Designing a minibinder against a DUF3127 domain-containing protein

This site asks a binder to cover exposed aromatic rings that lie among charged side chains. Burying a ring is generally favorable, but stripping water from a charge carries a cost that a new partner must repay. The target is a DUF3127 domain-containing protein from Oscillospiraceae, and the binder is a helical minibinder of 89 residues. All structures here come from models, and all effects on binding are computed, not measured.

Target sequence: MKVIGFRKSSFKGDDGQTVSGVNLFLTEKCEKGEGQSCDRVYITDQRLTACGYTPKIGDEVKLEYNRYGKCSGVRLAKF

Starting binder sequence: STYNSIKRIFRNIPKKVRKKFQKAKKKLKSLGPEEREKEIVRTAKGLLKEFEDQLRNVGADDDQIDPVDAHAEDVIEEVLEEVLAEIDN

At the start, binder helix 1 lies against target Phe11 and Asp14, and helix 2 meets the loop bearing target Arg67 and Tyr68. Helix 3 crosses the strands carrying target Val19, Arg40 and Tyr42 and reaches that same loop. Every mutation is in the binder, and each trial begins from the best design so far.

1. Asp69Glu lengthens a helix 3 side chain that forms a salt bridge with target Lys70. The binder bearing it is predicted to perform like the starting design, which stays in place. Glu69 keeps the bridge, suggesting that the flexible lysine can meet an acid of either length.

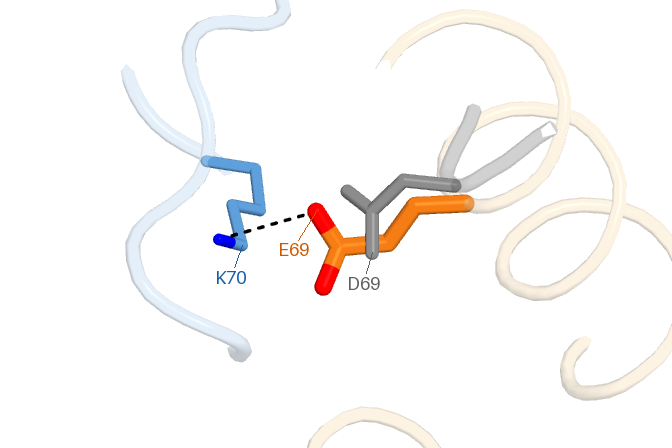
Asp69Glu beside target Lys70, with the old side chain in gray, the new one in orange and the target in blue. Dashes in these pictures mark polar contacts in a single prediction; the text goes by what most predictions agree on, which may be fewer bonds.

2. Ile40Asn, Lys45Met, Glu73Tyr and Glu77Val surround target Tyr68, which binder Ile40 grazes and the other three press against. Binder Glu73 also pairs with target Arg47, and binder Glu77 with target Arg67. In the prediction, this set strongly disfavors complex formation, and it is dropped. No reliable bound arrangement emerges. Removing two salt bridges may contribute, but the mutations cannot be judged separately.

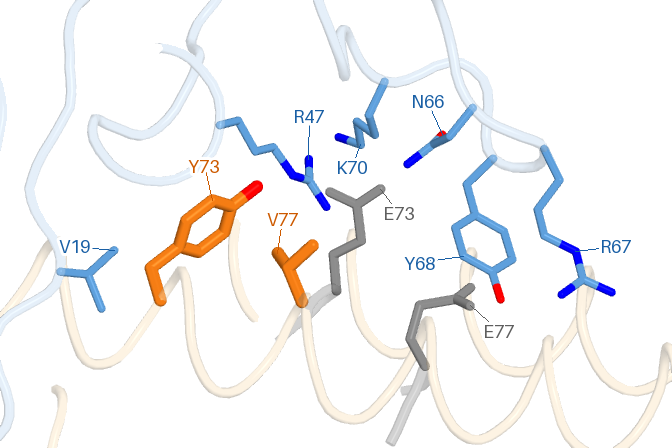
Glu73Tyr and Glu77Val overlaid on the earlier design's pose, near target Arg47, Arg67 and Tyr68.

3. Asp66Leu, Pro67Leu, Ala70Asn and Ile76Val alter helix 3, where the first three residues touch target Tyr42 and the last touches target Tyr68. Together they sharply lower predicted affinity and are discarded. Binder Leu66 lacks the aspartate's links to target Asn23 and Arg40, binder Leu67 spreads along the strands, and binder Asn70 hydrogen-bonds to target Arg47. The shorter Val76 hardly reaches its partner. Crowding over the strands is one possible cause.

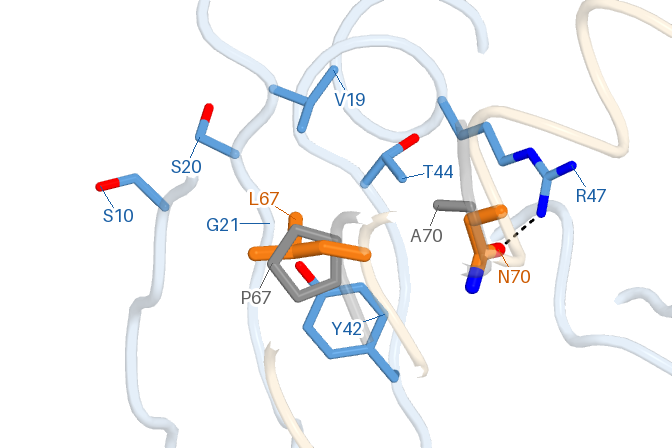
Pro67Leu and Ala70Asn with target Val19, Tyr42, Thr44 and Arg47.

4. Phe10Tyr adds a hydroxyl to a helix 1 ring resting on target Phe11, Gly13, Gln17 and Val19. Taken on its own, it appears binding-neutral in the model and is not kept. Tyr10 gains a hydrogen bond to target Asp15 but leaves target Gln17 and Val19, perhaps an even trade.

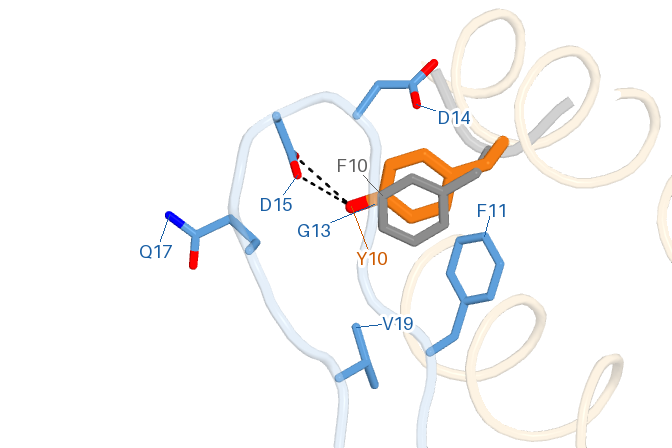
Phe10Tyr among target Phe11, Gly13, Asp15, Gln17 and Val19.

5. Lys7Ala, Ile40Thr, Leu48Val and Glu73Ala shorten side chains on all three helices. The lysine pairs with target Asp14 and the glutamate with target Arg47, while the other two brush target Tyr68. For this variant, we'd expect binding on par with the best design so far, which stands. Both bridges vanish, as does one to target Arg67, but binder Glu52 now pairs with target Lys70. Either this compensates, or the lost bridges are worth little in water.

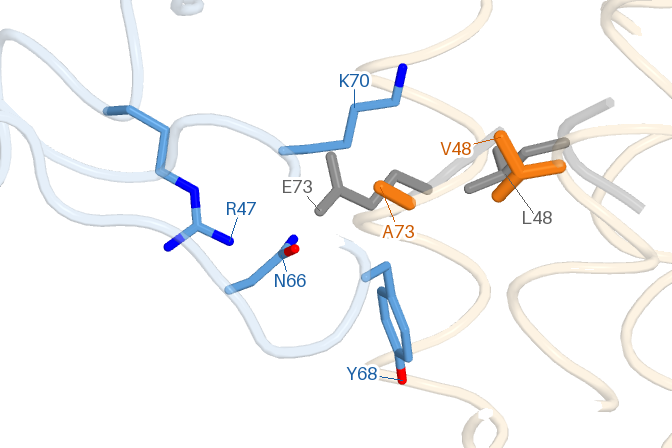
Glu73Ala and Leu48Val near target Arg47, Asn66, Tyr68 and Lys70.

6. Asp66Gly removes a helix 3 side chain that hydrogen-bonds to target Asn23, pairs with target Arg40 and leans on target Tyr42. The binder bearing it is predicted to outperform the best design so far, and the mutation is carried forward. Gly66 only skims the tyrosine, while binder Asp63 settles against target Ser9 and binder Leu48 against target Tyr68. The aspartate may cost more in dehydration or crowding than its contacts repay.

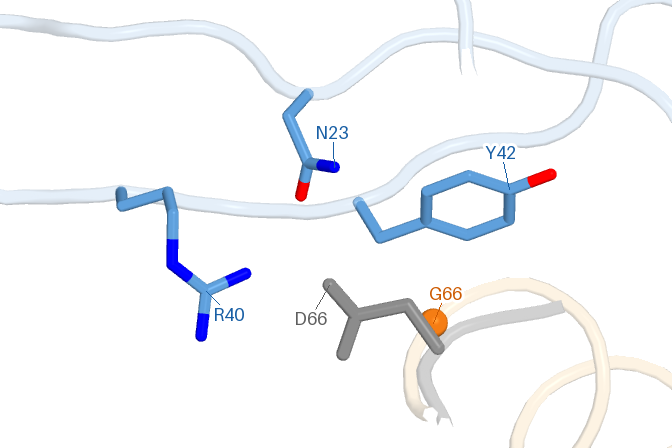
Asp66Gly facing target Asn23, Arg40 and Tyr42.

7. Pro67Tyr replaces the helix 3 proline nestled among target Ser10, Phe11, Val19 and Tyr42. It likely disfavors complex formation, by a large computed margin, so proline stays. Of those partners, Tyr67 keeps only Phe11 and Val19, and binder Tyr3 and Val68 lose their hold on target Phe11. The compact proline ring seems to fit where a large aromatic cannot.

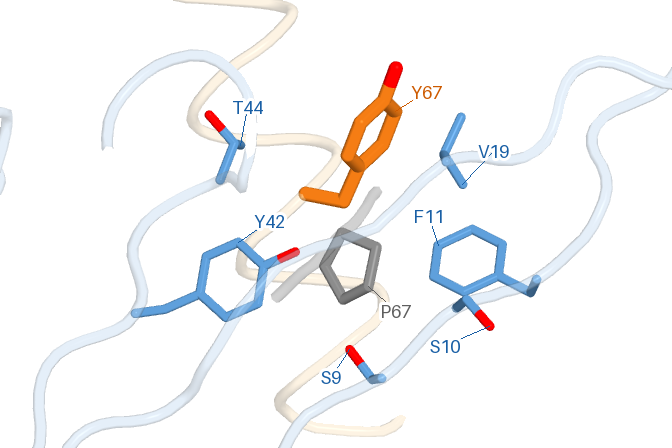
Pro67Tyr among target Ser10, Phe11, Val19 and Tyr42.

8. Asp69Ser removes the helix 3 charge that pairs with target Lys70. Here's what it does in the model: it keeps affinity about the same, and it is not adopted. Ser69 makes only glancing contact with the lysine. Since glutamate and serine are both tolerated, this bridge probably contributes little.

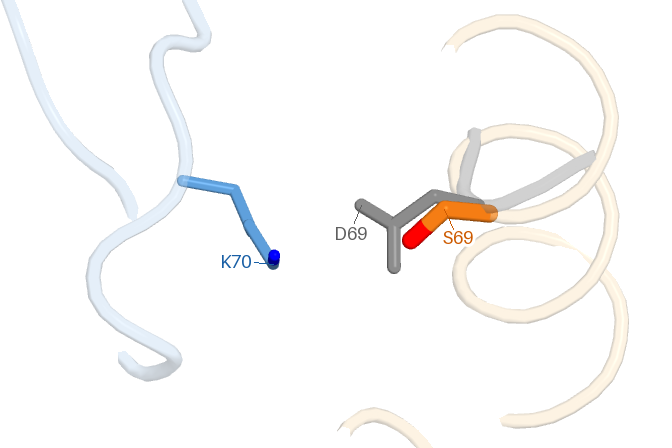
Asp69Ser beside target Lys70.

9. Ala70Phe enlarges a helix 3 methyl group that sits on target Tyr42. Taken on its own, it is predicted to disfavor binding, and alanine remains. Phe70 reaches target Val19, Thr44 and Arg47 but gives up the tyrosine. The ring is probably too large for the alanine's space and must point elsewhere.

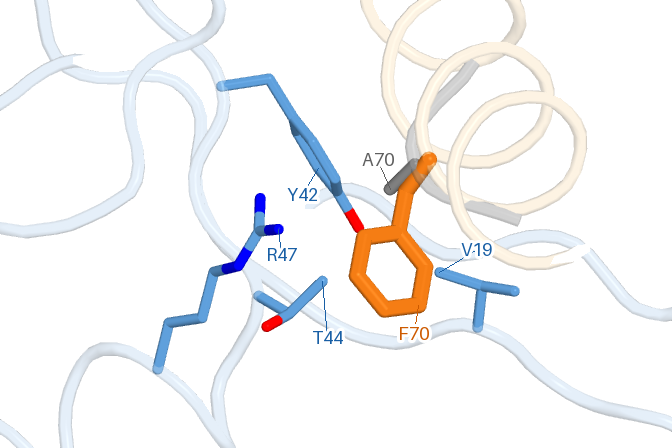
Ala70Phe with target Val19, Tyr42, Thr44 and Arg47.

10. Lys7His changes the helix 1 lysine that forms a salt bridge with target Asp14. We'd expect this variant to bind about as well as the best design so far, which is retained. His7 hydrogen-bonds to the same aspartate and touches target Phe11 and Gly13, while binder Tyr3 leaves that phenylalanine. As trial 5 suggests, a positive charge here seems optional.

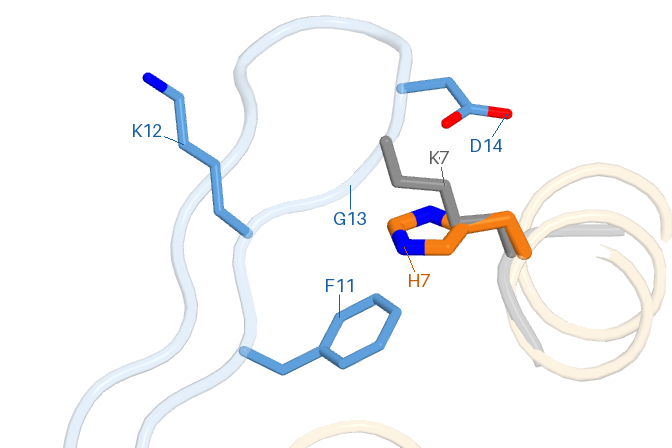
Lys7His beside target Phe11, Gly13 and Asp14.

11. Phe10Gln, Leu48Tyr, Pro67Asp and Ile76Thr bring polar groups to nonpolar positions. The phenylalanine and proline touch target Phe11, and the leucine and isoleucine touch target Tyr68. This binder is predicted to fall far short of the best design so far and is set aside. It shifts on the target: binder Gln10 has no lasting contact, binder Asp67 misses target Tyr42, and binder Tyr3 and Ile6 leave target Phe11. Lost nonpolar cover is a plausible cause, though no mutation is isolated.

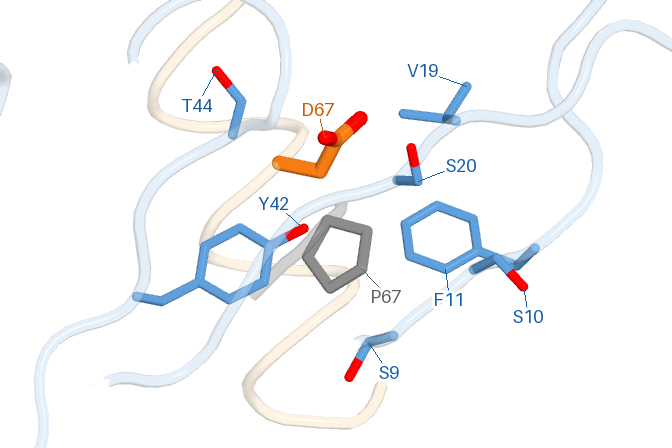
Pro67Asp near target Ser10, Phe11, Val19 and Tyr42.

12. Leu80Val shortens a helix 3 residue that just reaches target Arg67 and Tyr68. According to the model, it likely leaves complex formation unaffected, and leucine stays. Val80 has the same faint contacts, as befits a position on the rim, although binder Leu48 and Glu77 no longer press on the tyrosine.

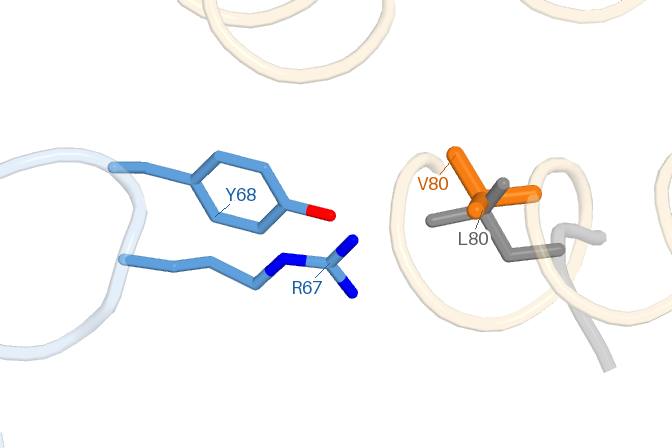
Leu80Val near target Arg67 and Tyr68.

13. Ala70Asn, previously part of trial 3, now alone replaces the methyl group on target Tyr42. It lowers predicted affinity and is not kept. Asn70 retains the tyrosine contact, touches target Thr44 and hydrogen-bonds to target Arg47, so the contacts do not explain the loss. With phenylalanine also unfavorable, limited room is a reasonable inference.

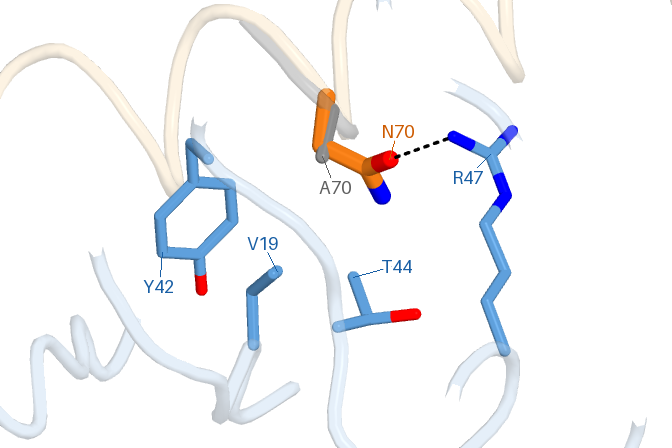
Ala70Asn with target Tyr42, Thr44 and Arg47.

14. Gly66Asp, Val68Thr, Ala70Glu and Glu77Ile all fall on helix 3. The glycine and alanine face target Tyr42, the valine touches target Phe11, and the glutamate hydrogen-bonds to target Tyr68. Taken together, they appear to disfavor binding strongly in the model and are dropped. Binder Asp66 and Glu70 pair with target Arg40 and Arg47, respectively, but binder Thr68 loosens and Ile77 loses contact. Earlier trials make added bulk at 66 and 70 a suspect, despite the new bridges.

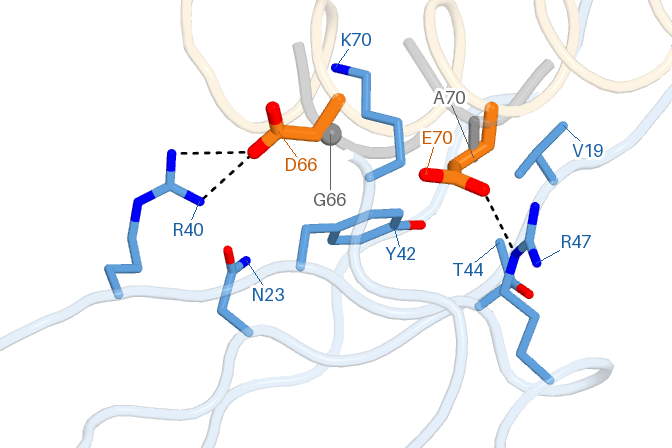
Ala70Glu and Gly66Asp facing target Arg40, Tyr42 and Arg47.

15. Ile6Arg, Phe10Trp, Glu52Arg and Glu77Val change two helix 1 residues on target Phe11, a helix 2 acid grazing target Lys70, and a helix 3 acid bonded to target Tyr68. We'd expect binding on par with the best design so far, so nothing is carried forward. Binder Arg6 still touches the phenylalanine, and binder Trp10 extends to target Asp15, Gln17 and Val19. However, binder Arg52 puts positive charge beside the lysine, and Val77 cannot make the glutamate's hydrogen bond. Gains and losses may cancel.

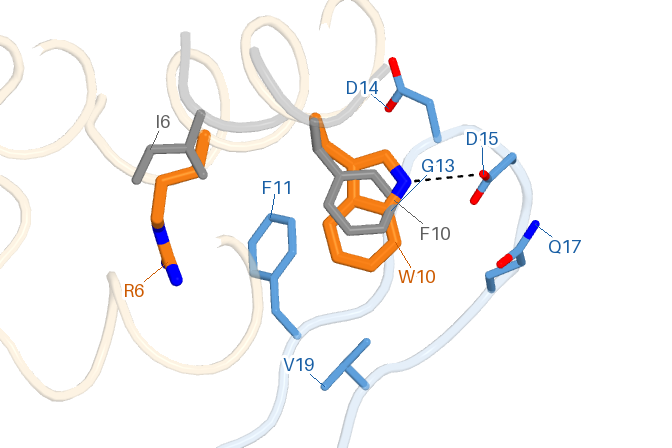
Phe10Trp and Ile6Arg near target Phe11, Asp15, Gln17 and Val19.

16. Leu48Pro, Asp63Ser, Gly66Ile and Glu77Lys span helices 2 and 3. The leucine and glutamate touch target Tyr68, the aspartate bonds to target Arg7 and Asn23, and the glycine skims target Tyr42. The resulting binder greatly underperforms the best design so far in the prediction and is discarded. Its placement is too uncertain to read contacts. A proline within helix 2, bulk at 66 and fewer acids facing a basic surface could each contribute.

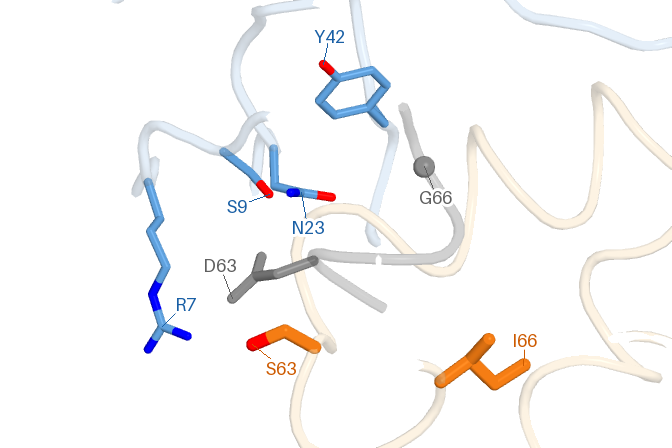
Asp63Ser and Gly66Ile with target Arg7, Ser9, Asn23 and Tyr42.

17. Lys7Arg, Phe10His and Phe21Trp on helix 1 accompany Asp62Pro on helix 3. Binder Lys7 pairs with target Asp14, binder Phe10 rests on target Phe11 and Gly13, and binder Asp62 pairs with target Arg40. Binder Phe21 has no regular target partner. The set is predicted to favor complex formation, and all four mutations are carried forward. Binder Arg7 keeps the bridge, His10 keeps only target Phe11, Trp21 stays off the interface, and Pro62 lies against target Arg40 without a charge pair. Proline may suit the start of helix 3, but this trial cannot divide the credit.

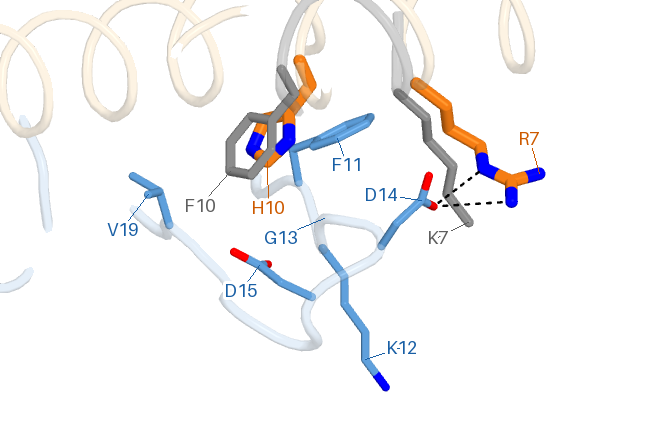
Phe10His and Lys7Arg beside target Phe11, Gly13 and Asp14.

18. Gly66Asp returns the original side chain to the position just touching target Tyr42. Here's what it does to this binder: it greatly lowers predicted affinity, so glycine stays. Asp66 regains its bridge to target Arg40, but binder Pro62 leaves that arginine and binder Asp63 loses its packing against target Arg7. This agrees with trial 6 and suggests that a side chain here keeps its neighbors from seating well.

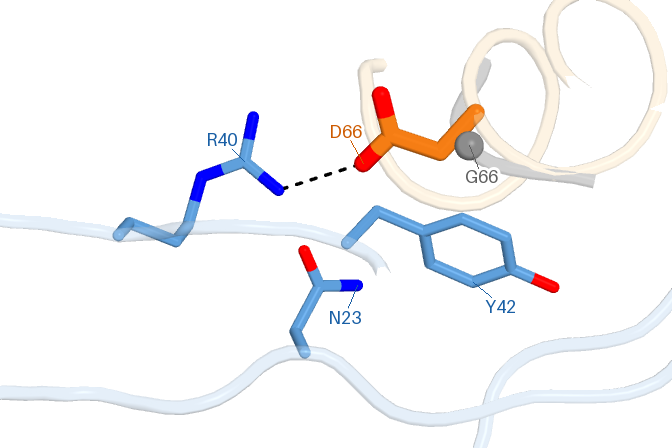
Gly66Asp facing target Asn23, Arg40 and Tyr42.

19. His10Phe restores the original helix 1 ring where histidine touches target Phe11. Taken on its own, it appears to disfavor binding in the model, and histidine is retained. Phe10 adds contacts with target Gly13, Gln17 and Val19, while binder Asp63 loses packing against target Arg7 and gains a bridge to target Arg40. These changes offer no clear explanation, but the comparison supports a contribution from histidine in trial 17.

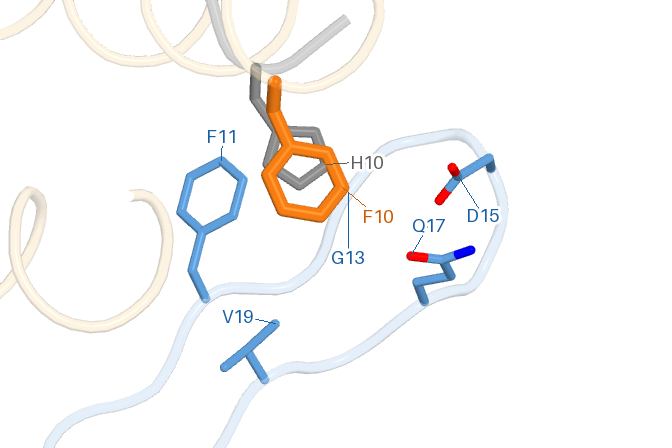
His10Phe among target Phe11, Gly13, Gln17 and Val19.

The best design overall comes from trial 17. It carries Lys7Arg, Phe10His, Phe21Trp, Asp62Pro and Asp66Gly, has a confidently modelled interface, and is predicted to bind better than the start.

Final binder sequence: STYNSIRRIHRNIPKKVRKKWQKAKKKLKSLGPEEREKEIVRTAKGLLKEFEDQLRNVGADPDQIGPVDAHAEDVIEEVLEEVLAEIDN

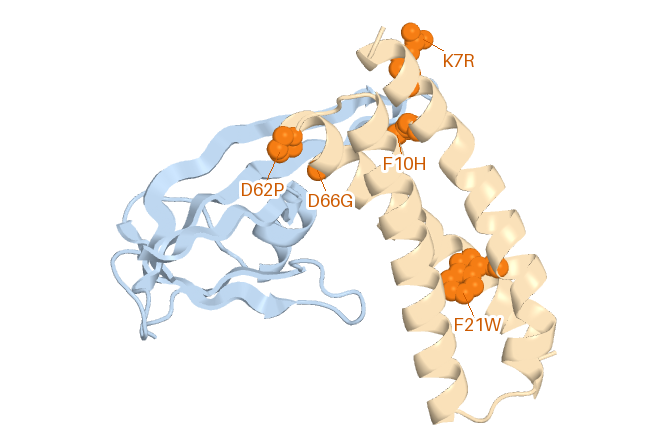
The final complex, with the target in pale blue, the binder in pale orange and side chains that differ from the start as orange spheres.

The predictions favor a binder with compact residues where helix 3 crosses target Tyr42: glycine at 66, proline at 67 and alanine at 70. Around target Phe11, the favored design supplies cover from binder Tyr3, Ile6, His10, Pro67 and Val68. Position 10 accepts several rings, with histidine preferred to phenylalanine in the final setting. Binder Ala44, Lys45, Glu73 and Glu77 surround target Tyr68, and binder Pro62 and Asp63 meet target Arg40 and Arg7, though none of these binder positions is tested alone.

Charges generally complement the target, but the predictions tolerate losing the salt bridge at binder position 7 or 69, and at 73 within one combination. They argue against aspartate at 66, a large ring at 67 and larger side chains at 70, even when these bring new contacts. Less certainly, they warn against making several nonpolar contacts polar at once or removing both acids at 73 and 77. On this surface, they favor a close fit over an extra hydrogen bond or salt bridge.